Side-chain replacements in a minibinder against poly-beta-1,6-N-acetyl-D-glucosamine N-deacetylase

The starting design is a 69-residue minibinder in which an opening loop leads into two helices. It sits mainly against the helical stretch near the amino terminus of its target, poly-beta-1,6-N-acetyl-D-glucosamine N-deacetylase from Planctomycetota. All structures and binding changes described here come from computation, not from laboratory measurement.

Target sequence: MSRLSSSCRKLALRAYYHGTAPFRSRMRDRLAAEGRVPVCVLFYHRVADTHPNSWSMTNAQFKQQIHWLQKHAEIVPLSEVQRRIESGHNDRIAVAITFDDGYADNCDQAIPYLIENKIPATYFVTHDSVVNQRSFPQDIAEGIPLRPNTLDQIREMAGSGIEIGAHTRTHCNVAAITDPAVLVDEIVTASRELSDLIGQPIKYFAFPYGTPNTMSAEAVRLAKQAGMQGVCSAFGAYNWPGQDPYHIRRIHGDPQFIRLKNWLTLDRRKFSVGVDFQFTPTDLSLPPVIAPITTAPGTITPAAGSLS

Starting design: PDTYDDLDFDRLTDDQALRFIALAGEYYATQERIVREYGGDDALTDRKAEAAYAEFMRRASAIAYEGRQ

The binder's first helix runs along target Cys8, Ala12, Ala15 and Gly19. Binder Leu7, Phe9, Phe20 and Phe56 gather around target Tyr16, while binder Gln31, Ala49, Glu50 and Tyr53 meet target Phe23. Acidic binder side chains pair with nearby target arginines. Each variant is made from, and compared with, the best design so far, called the parent sequence.

The first variant has valine in place of Thr3 and glutamine in place of Asp46. Binder Thr3, in the loop, has no lasting contact, while Asp46, in the second helix, forms salt bridges with target Arg26 and Arg30. The variant is expected to bind about as well as the start, which remains the parent sequence. Neither new residue holds on to the target, which suggests that these salt bridges are dispensable here.

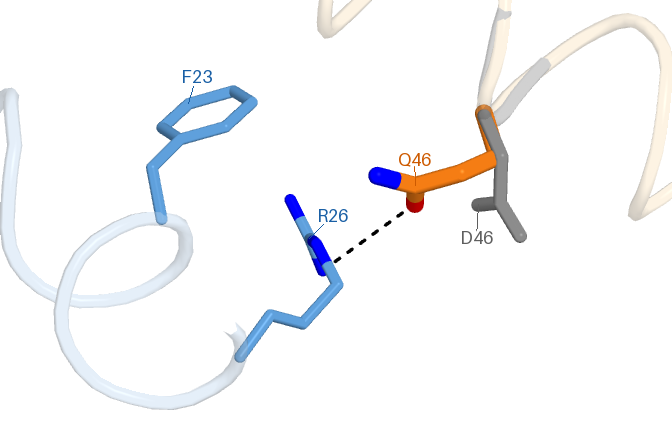
Glutamine (orange) in place of Asp46 (gray) near target Phe23 and Arg26 (blue), with the old binder laid onto the new pose. These views use one predicted model apiece and draw its polar contacts as dashes; some don't hold up in repeat predictions, and the text doesn't count them.

Next come methionine in place of Leu12 and phenylalanine in place of Tyr53. Binder Leu12, in the loop, makes a backbone hydrogen bond to target Arg9, and Tyr53, in the second helix, rests against target Phe23 and Arg268. This variant is expected to be a stronger binder and becomes the parent sequence. Met12 only grazes target Arg9 and Ala12, and Phe53 keeps the tyrosine's partners. The contacts do not explain the gain, and neither replacement can be credited alone.

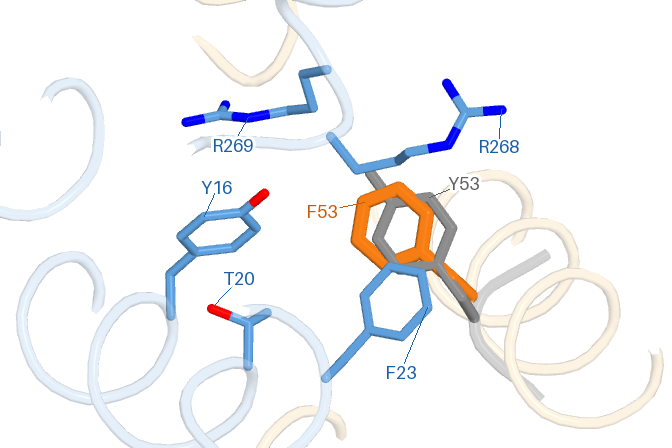
Phenylalanine in place of Tyr53, with target Tyr16, Phe23 and Arg268.

In the first helix, phenylalanine goes in place of Tyr27, which lies against target Gly19 and Thr20. A stronger binder is expected, and the replacement is carried forward. The ring now touches target Thr20 and Phe23. A hydroxyl is costly to bury without a hydrogen-bond partner, so a plain ring may better suit this largely nonpolar patch.

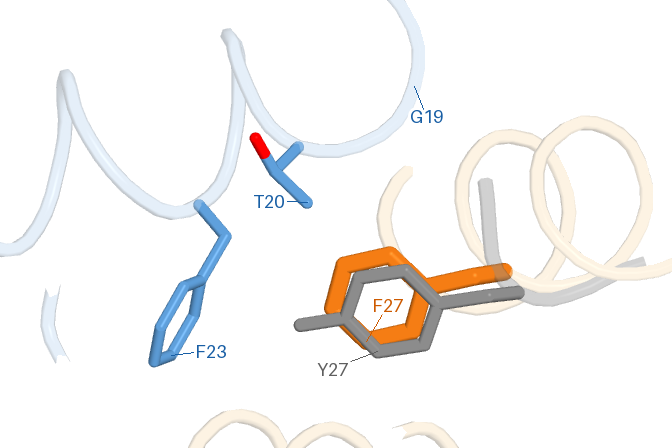
Phenylalanine in place of Tyr27, with target Gly19, Thr20 and Phe23.

Another variant restores tyrosine in place of Phe53, whose ring contacts target Phe23 and Arg268. Predicted binding is essentially unchanged, and the parent sequence keeps phenylalanine. The tyrosine retains those contacts and adds a hydrogen bond to target Tyr16. In this background, the hydroxyl at position 53 seems to matter little.

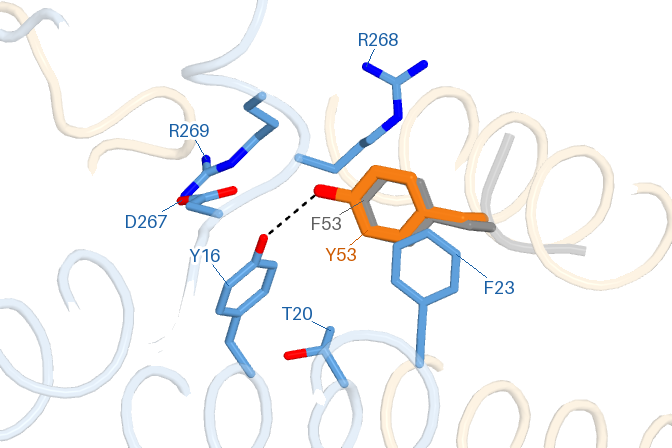
Tyrosine in place of Phe53, with target Tyr16, Phe23 and Arg268.

The second helix then receives proline in place of Asp42 and lysine in place of Ala49. Asp42 just brushes target Arg26, and Ala49 sits against target Phe23. The result is expected to be a much weaker binder and is set aside. Pro42 has no steady contact, Lys49 still meets target Phe23, and the whole binder shifts, with its Leu7 leaving target Tyr16. Proline may disturb the helix, or a long, positive lysine may fit poorly near the target's arginines; the pair does not separate these causes.

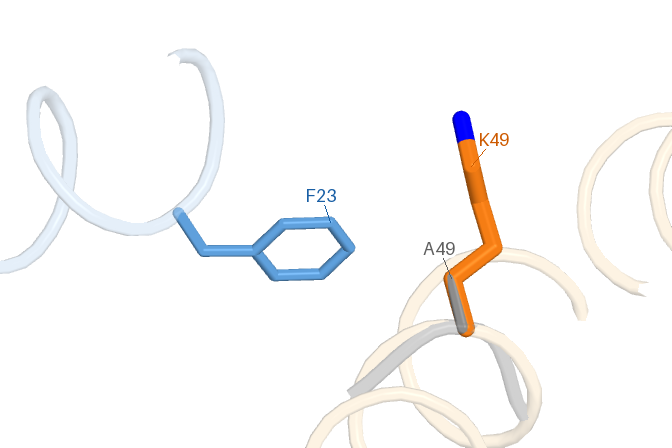
Lysine in place of Ala49 beside target Phe23, with the old binder laid onto the new pose.

In the loop, valine in place of Thr3 is combined with aspartate in place of Tyr4. In this parent sequence, Thr3 touches target Phe235 and hydrogen-bonds to its backbone, while Tyr4 lies against target Arg269, Lys270 and Val273. The variant is expected to be neither stronger nor weaker, so the parent sequence stands. Val3 loses contact, but Asp4 forms a salt bridge with target Lys270 and a backbone hydrogen bond to target Trp263. The new polar contacts may offset the lost packing, or this end of the loop may contribute little.

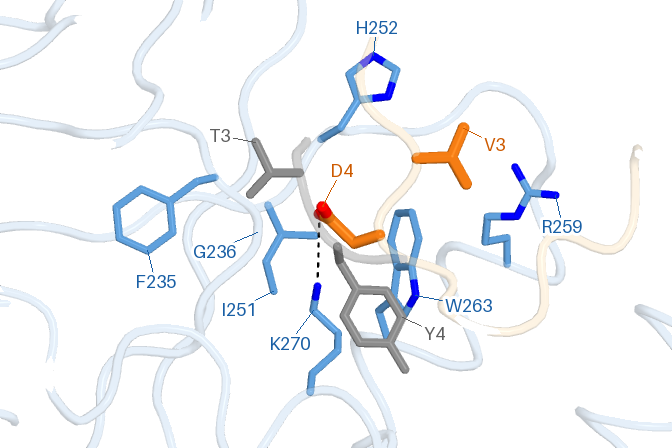
Aspartate in place of Tyr4 and valine in place of Thr3, with target Phe235, Trp263 and Lys270.

The next pair is asparagine in place of Phe9 and leucine in place of Phe56. From the loop, Phe9 covers target Ala12, Leu13 and Tyr16, and Phe56 reaches the same tyrosine from the second helix. A far weaker binder is expected, and neither replacement is kept. The variant cannot be placed reliably on the target, so its contacts are unknown. Removing both rings probably breaks up the nonpolar cluster around target Tyr16, though the share of each is unclear.

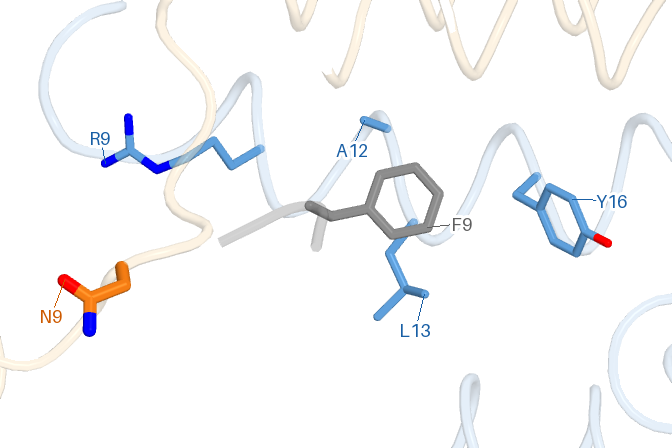
Asparagine in place of Phe9 near target Ala12, Leu13 and Tyr16, with the variant laid onto the earlier design's pose.

Glutamine in place of Asp10 is tried with tryptophan in place of Phe53. Asp10, in the loop, forms a salt bridge with target Arg259, and Phe53 meets target Phe23 and Arg268. Expected binding stays about level, and the parent sequence is retained. Gln10 only skims target Arg9 and Gln256, while Trp53 keeps the old ring's partners and extends to target Tyr16 and Arg269. The site appears to have room for a larger ring, although opposing effects could be cancelling.

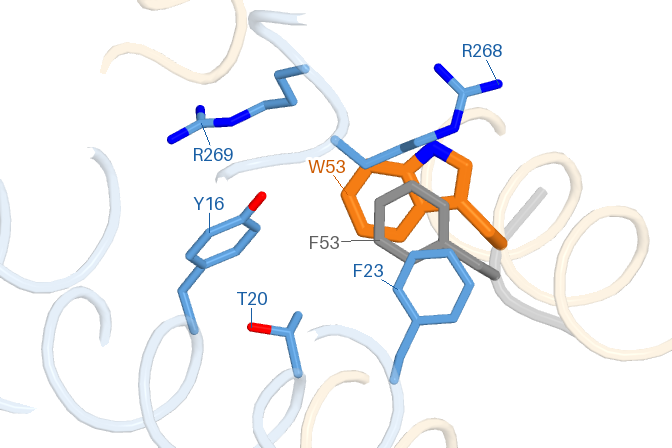
Tryptophan in place of Phe53, with target Tyr16, Phe23, Arg268 and Arg269.

A further variant carries lysine in place of Glu32 and serine in place of Asp42. Glu32, in the first helix, has no regular partner on the target, and Asp42 lightly touches target Arg26. This is expected to be a stronger binder, and both replacements enter the parent sequence. Lys32 rests on target Pro22, and Ser42 makes a backbone hydrogen bond to target Arg26. The lysine's long carbon chain may supply packing, and the small serine may let the backbone approach; either or both could account for the gain.

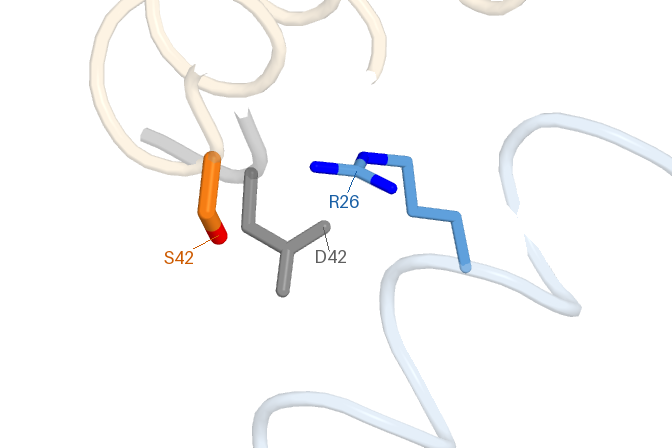
Serine in place of Asp42, with target Arg26.

Isoleucine is then put in place of Phe53, which still lies against target Phe23 and Arg268. The variant is expected to be a much weaker binder and is dropped. Ile53 touches the same residues, but binder Glu50 loses its packing against both. A short, branched side chain probably cannot reproduce the broad, flat face that phenylalanine, tyrosine and tryptophan all offer. Keeping the same neighbors need not mean keeping the same fit.

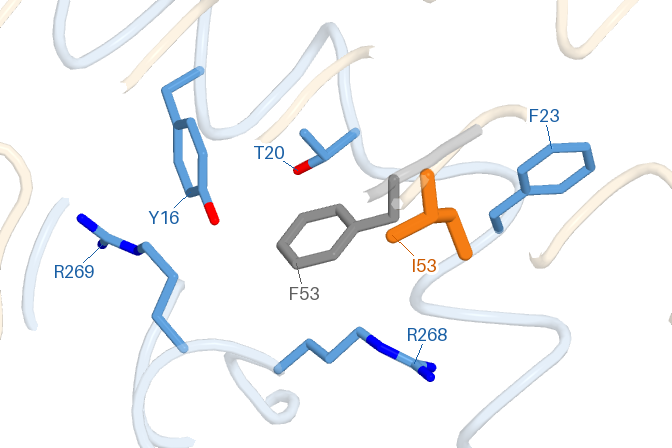
Isoleucine in place of Phe53, with target Tyr16, Phe23 and Arg268.

Leucine in place of Thr3 accompanies isoleucine in place of Phe56. Thr3 has no persistent contact in the current parent sequence, and Phe56 touches target Tyr16. The expectation is a weaker binder, so the pair is not adopted. Leu3 reaches target Pro212 and Phe235, but Ile56 fails to hold target Tyr16, and binder Leu7 loses it too, although binder Met57 moves in. The likely cost is disrupted packing around that tyrosine, but the replacement at position 56 is not tested alone.

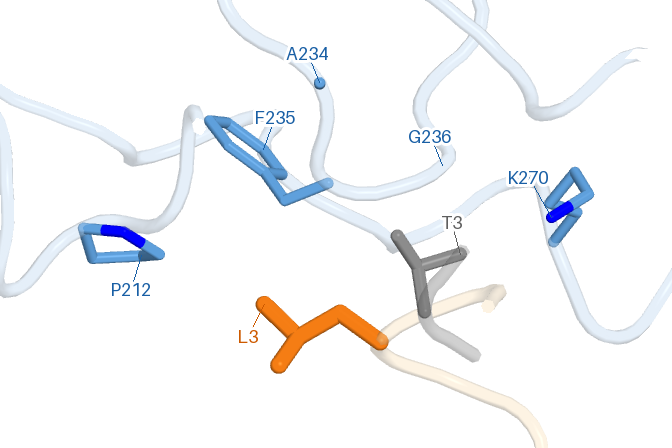
Leucine in place of Thr3, with target Pro212 and Phe235.

Another variant has aspartate in place of Pro1, which touches target Trp55, and tyrosine in place of Gln31, which meets target Phe23 from the first helix. It is expected to be a comparable binder, leaving the parent sequence as it is. Asp1 scarcely reaches target Thr211. Tyr31 lies against target Pro22 and Phe23 and hydrogen-bonds to the proline's backbone. Losses elsewhere, including binder Leu7 against target Tyr16, may balance these additions.

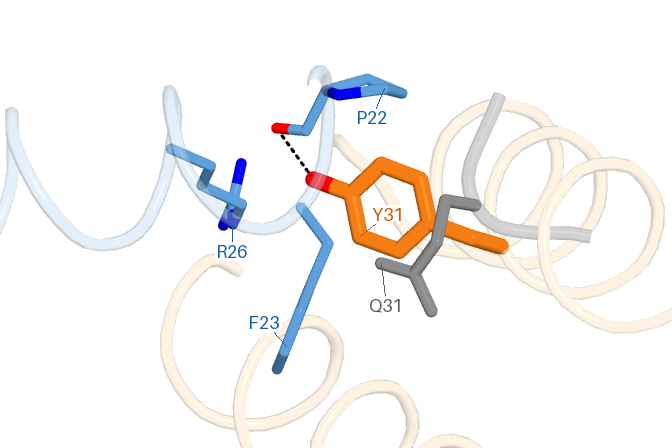
Tyrosine in place of Gln31, with target Pro22, Phe23 and Arg26.

In the second helix, methionine goes in place of Glu50, which packs against target Phe23 and Arg268 and forms salt bridges with target Arg30 and Arg268. No real change in binding is predicted, and glutamate stays. Met50 preserves the packing without the charge, suggesting that these salt bridges bring little net benefit over a nonpolar side chain of similar length.

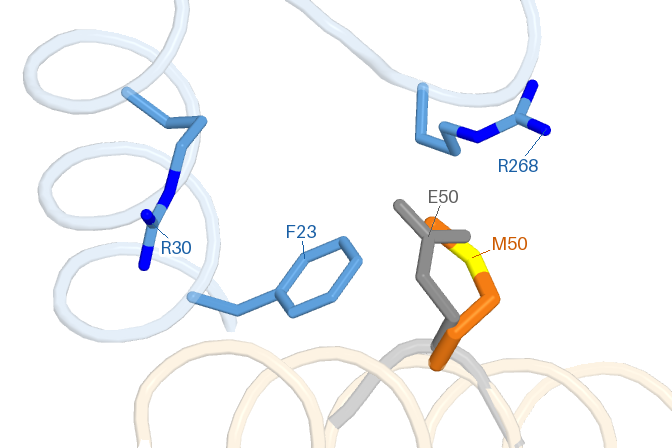
Methionine in place of Glu50, with target Phe23, Arg30 and Arg268.

Glutamate in place of Asp10 is paired with glutamine in place of Phe53. Asp10 bridges to target Arg259, and Phe53 contacts target Phe23 and Arg268. This variant is expected to be a weaker binder and is not kept. Glu10 trades the salt bridge for a hydrogen bond to target Gln256, while Gln53 keeps the ring's neighbors. Loss of the aromatic face is a plausible cause, consistent with the isoleucine variant, though Glu10 may contribute.

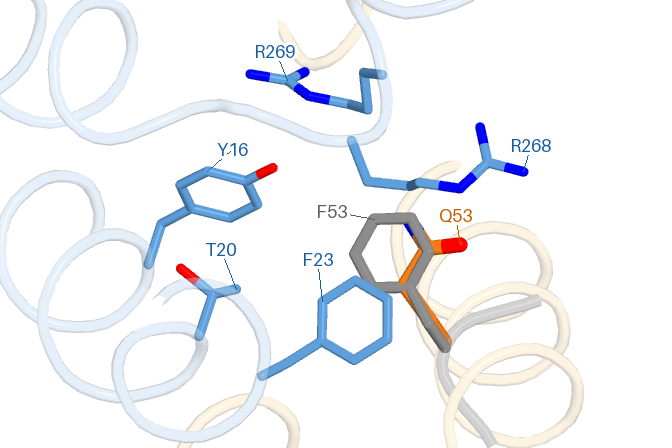
Glutamine in place of Phe53, with target Tyr16, Phe23 and Arg268.

The best design in the series carries Met12, Phe27, Lys32, Ser42 and Phe53. It is expected to be a much stronger binder than the start, and its interface is modelled with confidence.

Final design: PDTYDDLDFDRMTDDQALRFIALAGEFYATQKRIVREYGGDSALTDRKAEAAFAEFMRRASAIAYEGRQ

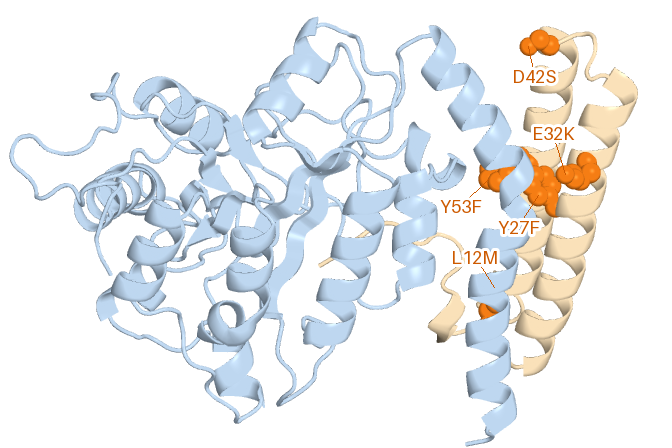
The final complex, with the target pale blue, the binder pale orange and the side chains that differ from the start as orange spheres.

Against this target, the predictions favor aromatic packing around target Tyr16 and Phe23. On the binder, that means keeping Phe9 and Phe56, using phenylalanine over tyrosine at position 27, and placing an aromatic ring at position 53, where several kinds are tolerated. Binder Ala17, Leu18, Phe20, Ile21 and Ala24 line the target helix, though no variant tests them. Lysine at 32 and serine at 42 are favored as a pair. The start of the loop appears tolerant, and the salt bridges from position 46 or 50 can be given up at little predicted cost. The predictions argue against nonaromatic side chains at 53, against stripping rings from around target Tyr16, and against combining proline at 42 with lysine at 49.